The binder covers a patch of a bacterial putative pterin-4-alpha-carbinolamine dehydratase where a loop near the N-terminus lies beside several helices. The surface mixes exposed backbone, a few hydrophobic side chains, and charged glutamates and lysines.

Target sequence: MASELAQKECIPCKGGVPPLKGKELSILLEKLGNGWKVIDEHHLEKEYTFPNFRQALDFTIRAGELAEAQFHHPDIYLAWGKVKLTIWTHKINGLTESDFVWAAKADQEREKL

Starting antibody Fv: VH: QVQLQESGPGLVKPSETLSLTCTVSGFTDDDYYLHWVRQAPGKGLEWLGVIFSDGRTRYNTPFTSRLTISVDTSKNQFSLKLSSVTAADTAVYYCARTDLDNNTHWGQGTLVTVSS VL: EIVLTQSPDFQSVTPKEKVTITCRASQSINSSLHWYQQKPDQSPKLLIKHASTLLSGIPSRFSGSGSGTDFTLTINSLEAEDAATYYCQQKYGGILTFGQGTKLEIK

Predicted complex (target, then binder):
Amino acid sequence: MASELAQKECIPCKGGVPPLKGKELSILLEKLGNGWKVIDEHHLEKEYTFPNFRQALDFTIRAGELAEAQFHHPDIYLAWGKVKLTIWTHKINGLTESDFVWAAKADQEREKL
Amino acid sequence: QVQLQESGPGLVKPSETLSLTCTVSGFTDDDYYLHWVRQAPGKGLEWLGVIFSDGRTRYNTPFTSRLTISVDTSKNQFSLKLSSVTAADTAVYYCARTDLDNNTHWGQGTLVTVSS
Amino acid sequence: EIVLTQSPDFQSVTPKEKVTITCRASQSINSSLHWYQQKPDQSPKLLIKHASTLLSGIPSRFSGSGSGTDFTLTINSLEAEDAATYYCQQKYGGILTFGQGTKLEIK
């Protein structure tokens, strides 16, 4: 489940390996759950909603700190009452287990607010 | 099972470069963190730096001007170079490898003495 | 910068007694705290990962607890072989931080 993923650590990809696809993605996405989507077998995406800009900003700061703590970084879109997180492994232009680990940890950061 | 072994000269003269190698056996295709850690006699553990499986490095702040960590993947070897050494750099030097699940394997360590 | 502070620095203990070692982080690290044992002339040995997960082969008399900033390593019935120095350790962005160590000796 998602808590098992969140207990792991992100590790930078060495490159030269194919991205996760097919059944491997489906298994990890099922473990992750919680509204995350895999787009084009390329990236994970989730939109979080908030009552106002302040709370969205506070979550954005937490997502940024998580990115630094894991040394694995998403794209962050911040707007009034909304944060959209997009993450993939740029080295291989696709998904690795670390992207799912990061996403699970991001959900835990959301729950702390 | 992953095993790590440090090797290199046990004696280095002041102002010269300390050069060590960590040889990894049982090496897998899994991604990793490879750390160098040292311990001066009677002192605690001091982290020196890390090389990630993607080739990036991070160094402990006091060492940024003197420390280089690198990898030769064809030989499964990781290198530490510490320039301009003094007696304060006398220590046991360890390499350590960590996976996604924070399982960590340590080498046995090698003593390096900096002395004239 | 995260600093780990252990307490005590040194403890002399009688076999079969309970030993408690603490580690305090300068900011919250959730449960990303690990415990190592190091005997003289040996490499550090990982005992506990993620604050409370005991590694395979480690005796059940060892346990860990805590989250956030305050963490505890407990040895419930000390044995002579447990005389060692104990370190807490955390990782942030690939950077490791160690506590200063707690030396445990047998009376």

The structures and binding effects described here are all computed predictions, not measurements. The prefixes H: and L: mark the binder's heavy and light chains, and residues without a prefix belong to the target. Numbering runs sequentially along each chain rather than following an antibody scheme.

At the start, the heavy chain's binding loops (CDRs) mainly cover the target loop from Glu9 to Lys14, along with Phe71. The light chain meets Glu9, Glu68, Ala69 and Lys112. Each mutant is made from and compared with the baseline, the best design so far.

What happens when L:Gly94Arg puts a long, positive side chain into CDR-L3?

Prediction: The mutant is expected to be a much stronger binder and becomes the baseline. Glycine has no steady contact with the target, whereas arginine rests against Glu68, whose negative charge plausibly suits it. Elsewhere, H:Arg58 gains a hydrogen bond to the Glu68 backbone, and H:Tyr33 and H:Asn102 engage Glu9 in place of L:Lys91, while H:Asp31 lets go of Cys13 and Lys14. Some of the benefit may come from this wider adjustment.

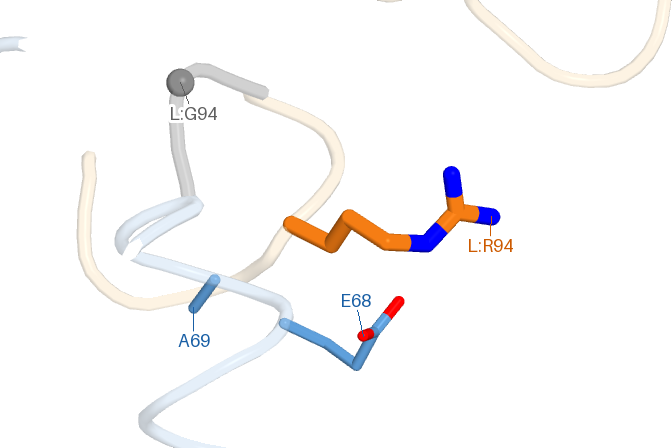
L:Gly94Arg beside Glu68 and Ala69, with the old binder laid onto the new pose, the old side chain gray, the new one orange and target residues blue. Each close-up shows one of several predicted models, with close polar atoms joined by dashes; the description keeps to bonds found in a majority of the models.

How does an aromatic ring fare in CDR-L1, with L:Asn30Tyr?

Prediction: It comes out far behind. L:Asn30 hydrogen-bonds to Gln108 and Lys112 on a target helix, and the tyrosine mutant cannot be placed reliably on the target. A compact amide probably fits a spacing that the longer ring cannot match.

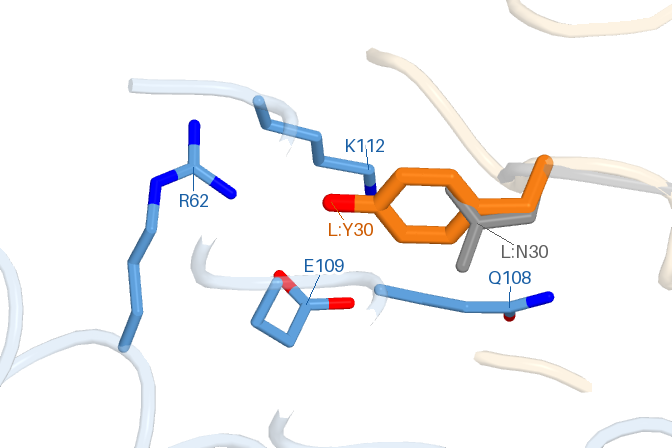
L:Asn30Tyr laid onto the earlier design's pose, near Arg62, Gln108, Glu109 and Lys112.

H:Arg58Ile trades a charge in CDR-H2 for a branched hydrocarbon. What follows?

Prediction: The substitution is expected to hurt badly. The arginine lies against Phe71 and hydrogen-bonds to the backbone of Glu68 and Ala69. The mutant has no trustworthy modelled complex, but an isoleucine side chain cannot donate those bonds, which likely contributes.

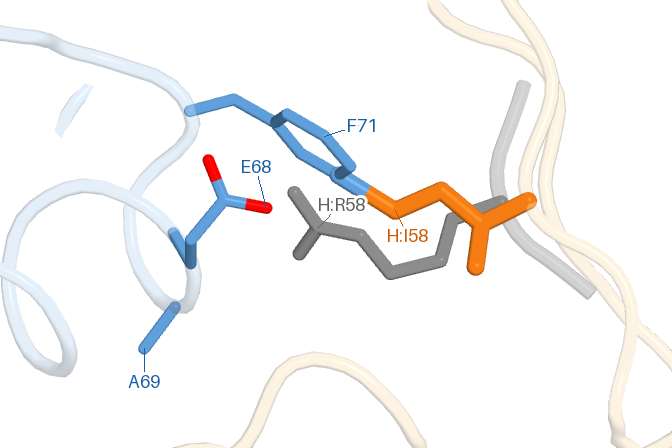
H:Arg58Ile with target residues Glu68, Ala69 and Phe71.

What does L:Tyr92Arg do in CDR-L3?

Prediction: It gives a far poorer predicted binder. L:Tyr92, which starts out against Glu68 and Ala69, lies on Glu109 in the current baseline and hydrogen-bonds to Glu109 and Lys112. With arginine, the binder's position becomes uncertain. Arginine could in principle pair with the glutamate, but it gives up the phenol ring and brings positive charge near Lys112 and Arg62.

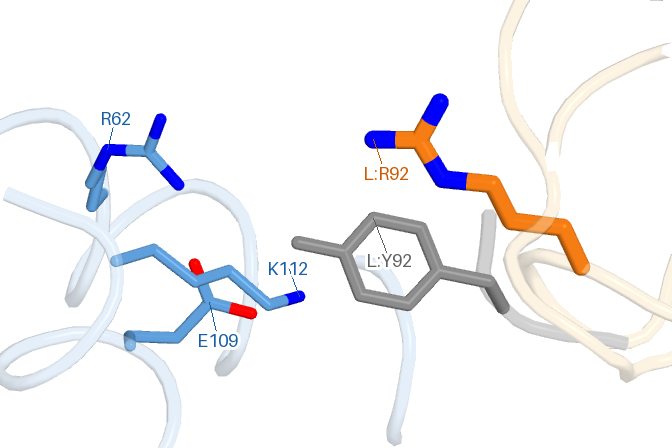
L:Tyr92Arg near Arg62, Glu109 and Lys112.

How does L:Arg94Tyr, a ring in place of a charge, compare with the baseline?

Prediction: The mutant is expected to be a weaker binder. Tyrosine leans on Phe71 instead of Glu68, H:Arg58 loses its bond to the Glu68 backbone, and H:Asn102 parts from Glu9. New contacts from H:Asp31 and H:Leu100 apparently do not make up for leaving the glutamates.

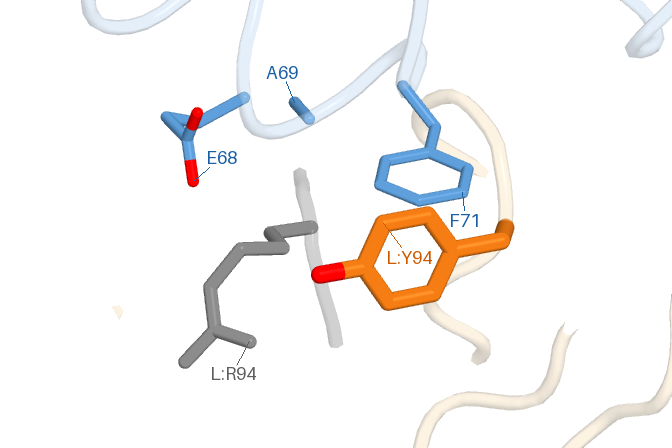
L:Arg94Tyr with Glu68, Ala69 and Phe71, the old binder laid onto the new pose.

L:Tyr92Trp keeps this CDR-L3 position aromatic and enlarges the ring. What is the effect?

Prediction: Tryptophan is expected to hurt greatly, and no dependable arrangement of the complex emerges. It lacks the tyrosine hydroxyl, which can donate a hydrogen bond to Glu109 while accepting one from Lys112. Aromatic character alone seems insufficient.

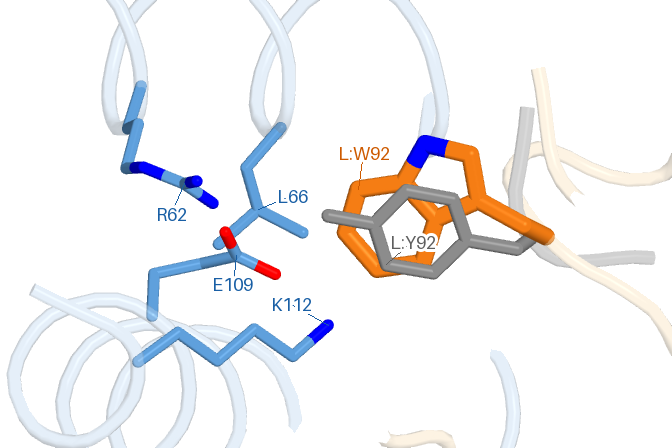
L:Tyr92Trp among Arg62, Leu66, Glu109 and Lys112.

What if H:Asp31Val makes a CDR-H1 position hydrophobic?

Prediction: This mutant falls far behind the baseline. The aspartate sits against Ile11, which might seem a natural partner for valine, yet the mutant has no reliable placement. That contact does not explain the result; aspartate may support the loop's shape or be favored by nearby Lys14.

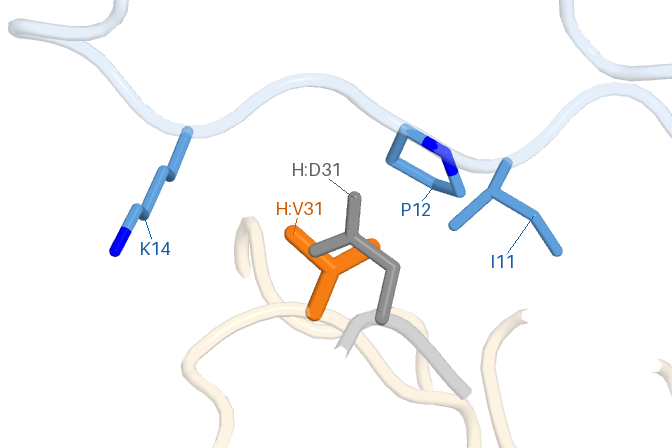
H:Asp31Val beside Ile11, Pro12 and Lys14.

How does CDR-H3 respond to the added length and charge of H:Asn102Arg?

Prediction: A much weaker binder is expected. Asparagine touches Glu9 and hydrogen-bonds to it, while the arginine mutant's contacts cannot be assigned with confidence. Despite the opposite charge on Glu9, arginine may be too long here, or may be repelled by Lys8 and Lys105.

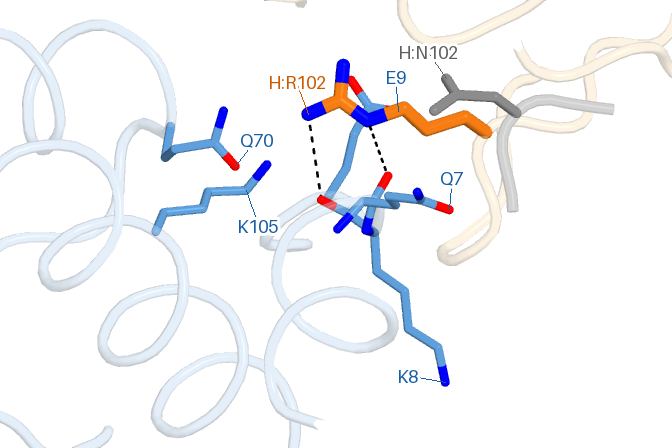
H:Asn102Arg with Gln7, Lys8, Glu9, Gln70 and Lys105.

What comes of the small polar side chain introduced by L:Arg94Ser?

Prediction: Serine makes a poorer predicted binder. It only grazes Glu68 and Ala69, where arginine lies against Glu68. With glycine, tyrosine and serine all behind arginine, this position appears to favor reach combined with positive charge.

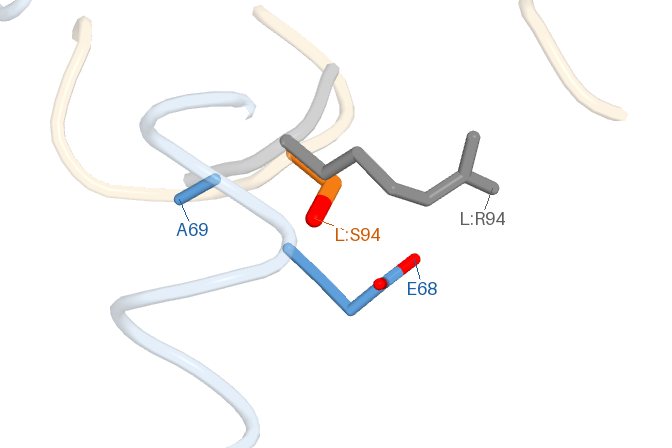
L:Arg94Ser next to Glu68 and Ala69.

Where does L:Tyr92Lys, with its flexible amine, leave the design?

Prediction: It ends up far behind, with no well-defined position on the target. Lysine cannot reproduce tyrosine's bonding to both Glu109 and Lys112. Taken with arginine and tryptophan, it suggests that this mixed-charge site needs a donor and acceptor held at the tip of a ring.

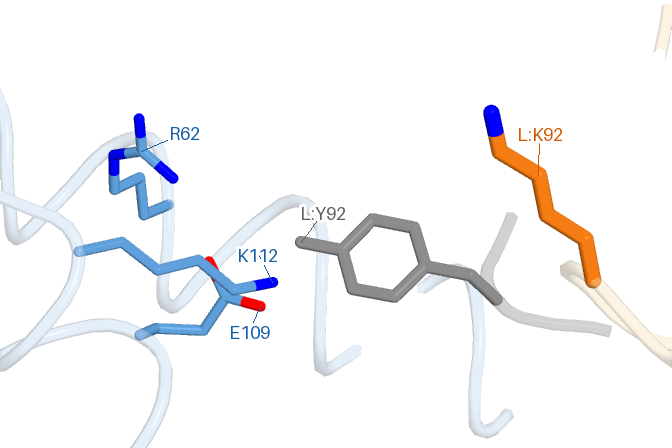
L:Tyr92Lys with Arg62, Glu109 and Lys112.

H:Phe52Pro puts a smaller, backbone-constraining ring into CDR-H2. How does it fare?

Prediction: Proline is expected to help, and this mutant is the new baseline. It keeps phenylalanine's contacts with Pro12 and Phe71. Meanwhile H:Tyr33 leaves Glu9 and gains both of those residues, and H:Val50 reaches Phe71. The smaller ring probably lets its neighbors close around this hydrophobic patch.

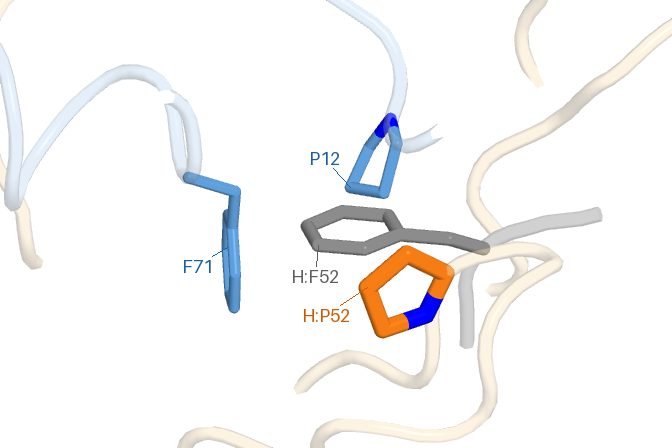
H:Phe52Pro beside Pro12 and Phe71.

What does H:Leu100Tyr change by making a CDR-H3 position aromatic?

Prediction: The mutant comes out about level, so leucine stays. Both residues touch Lys8 and share a main-chain hydrogen bond with the backbone of Glu9. Tyrosine gives up Ile11 for Glu97 and Val101, hydrogen-bonding to Glu97, but the salt bridge from H:Asp101 to Lys8 disappears. The gains and losses may cancel.

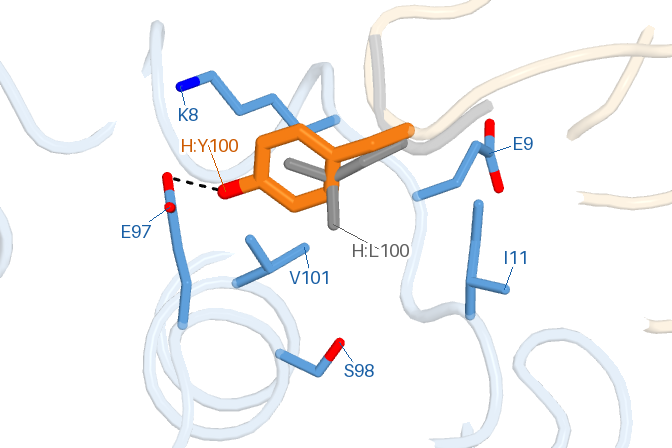
H:Leu100Tyr among Lys8, Glu9, Ile11, Glu97, Ser98 and Val101.

How does an aromatic residue serve in CDR-H2, with H:Arg58Tyr?

Prediction: The substitution is expected to hurt. In this baseline, arginine forms a salt bridge with Glu68, bonds to its backbone and lies against Phe71. Tyrosine keeps only Phe71, and H:Arg56 loses its packing against that ring. Losing the hold on Glu68 is the likely cost, despite added contacts from H:Leu100 and L:Arg94.

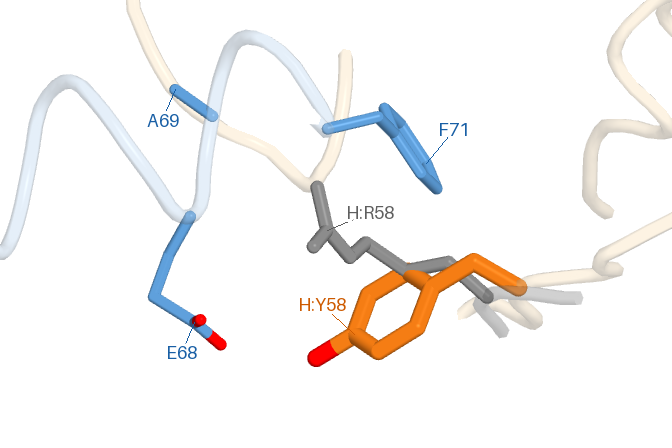
H:Arg58Tyr near Glu68, Ala69 and Phe71.

What happens when H:Leu100Met swaps a branched side chain for an unbranched one?

Prediction: Methionine gives a better predicted binder and is carried into the baseline. It retains Lys8, Ile11 and the backbone bond to Glu9 while extending to Glu97 and Ser98, though H:Arg56 no longer rests on Phe71. Its flexibility may let it reach the helix without sacrificing Ile11 or the H:Asp101 salt bridge, as tyrosine does.

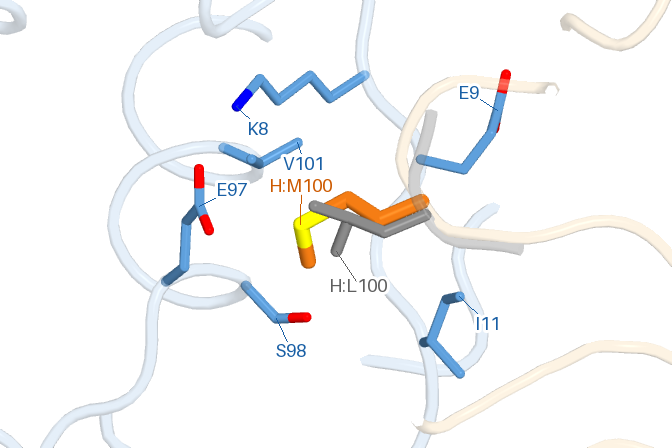
H:Leu100Met with Lys8, Glu9, Ile11, Glu97, Ser98 and Val101.

H:Thr57Ser removes a methyl group from CDR-H2. What is the result?

Prediction: Little change in binding is expected, and the baseline keeps threonine. Neither residue contacts the target steadily. Elsewhere, H:Asp31 gains contact with Lys14, while H:Ser53 and H:Arg56 lose hydrogen bonds to the backbone of Pro12 and Phe71, respectively. These shifts seem to have little net effect.

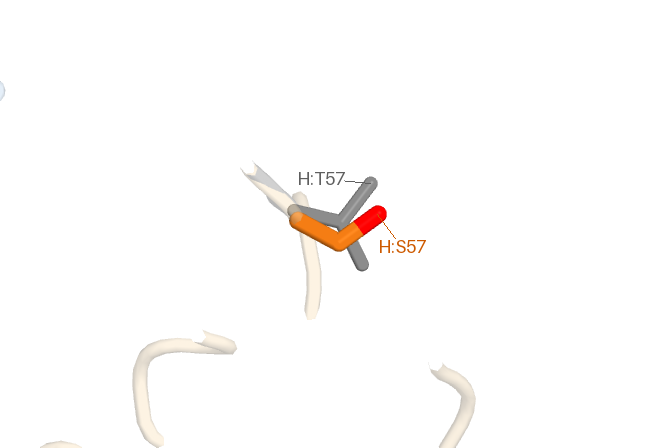
H:Thr57Ser, with no target residue close enough to be drawn.

How does the nonpolar substitution H:Ser53Val play out in the same loop?

Prediction: The two designs are roughly tied, and serine remains. Valine still touches Lys14 but cannot make serine's hydrogen bond to the Pro12 backbone. H:Arg56 settles back against Phe71, and L:Ser28 loses a bond to Lys112. The bond to Pro12 appears dispensable, or at least easily offset.

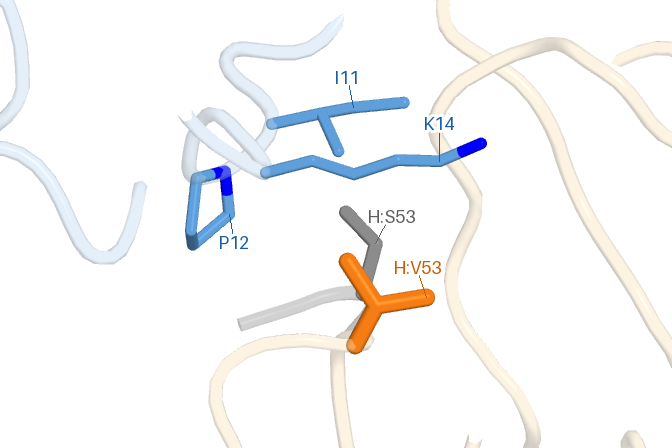
H:Ser53Val beside Ile11, Pro12 and Lys14.

What is the effect of an aliphatic side chain in H:Arg58Leu?

Prediction: The mutant is expected to be a weaker binder and is not kept. Like tyrosine, leucine holds on to Phe71 but loses the salt bridge and backbone bond with Glu68. The bond from L:Ser28 to Lys112 also goes. Isoleucine, tyrosine and leucine all trail arginine, suggesting that hydrophobic contact is only part of this position's job.

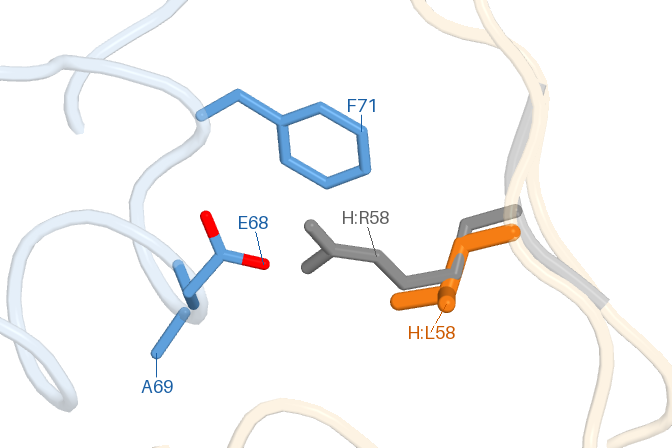
H:Arg58Leu with Glu68, Ala69 and Phe71.

The best design overall is H:Phe52Pro/H:Leu100Met/L:Gly94Arg. It comes out far ahead of the start in the prediction, and its interface is modelled with confidence.

Final sequence: VH: QVQLQESGPGLVKPSETLSLTCTVSGFTDDDYYLHWVRQAPGKGLEWLGVIPSDGRTRYNTPFTSRLTISVDTSKNQFSLKLSSVTAADTAVYYCARTDMDNNTHWGQGTLVTVSS VL: EIVLTQSPDFQSVTPKEKVTITCRASQSINSSLHWYQQKPDQSPKLLIKHASTLLSGIPSRFSGSGSGTDFTLTINSLEAEDAATYYCQQKYGRILTFGQGTKLEIK

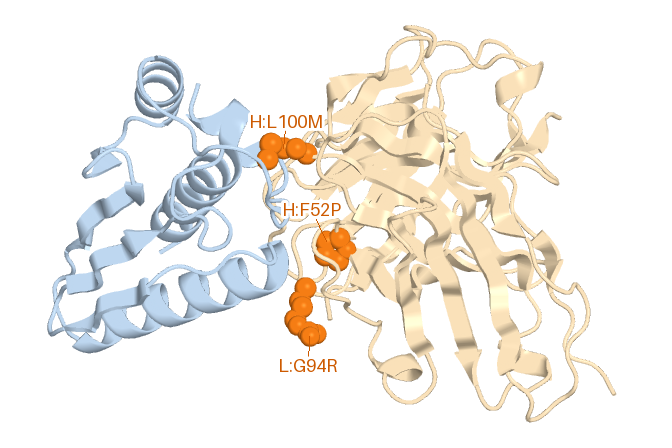
The whole final complex, with the target pale blue, the binder pale orange and the side chains changed by H:Phe52Pro/H:Leu100Met/L:Gly94Arg as orange spheres.

Against this target, the predictions favor long, positive side chains around Glu68. H:Arg58 and L:Arg94 both form salt bridges with it in the final model, and every uncharged alternative tried falls behind. At Pro12 and Phe71 they favor compact H:Pro52, which seems to leave room for H:Tyr33 and H:Val50. Between Ile11 and the helix bearing Glu97 and Ser98 they favor flexible, hydrophobic H:Met100, whereas tyrosine offers no advantage over leucine.

The polar contacts appear to depend on neutral side chains of a particular length: H:Asn102 at Glu9, L:Asn30 at Gln108 and Lys112, and L:Tyr92 at Glu109 and Lys112. The predictions argue against adding bulk or positive charge at these sites, even beside a glutamate, and against replacing H:Asp31 with valine. H:Ser53 and H:Thr57 look more tolerant, each accepting the modest substitution tried with little change in predicted binding.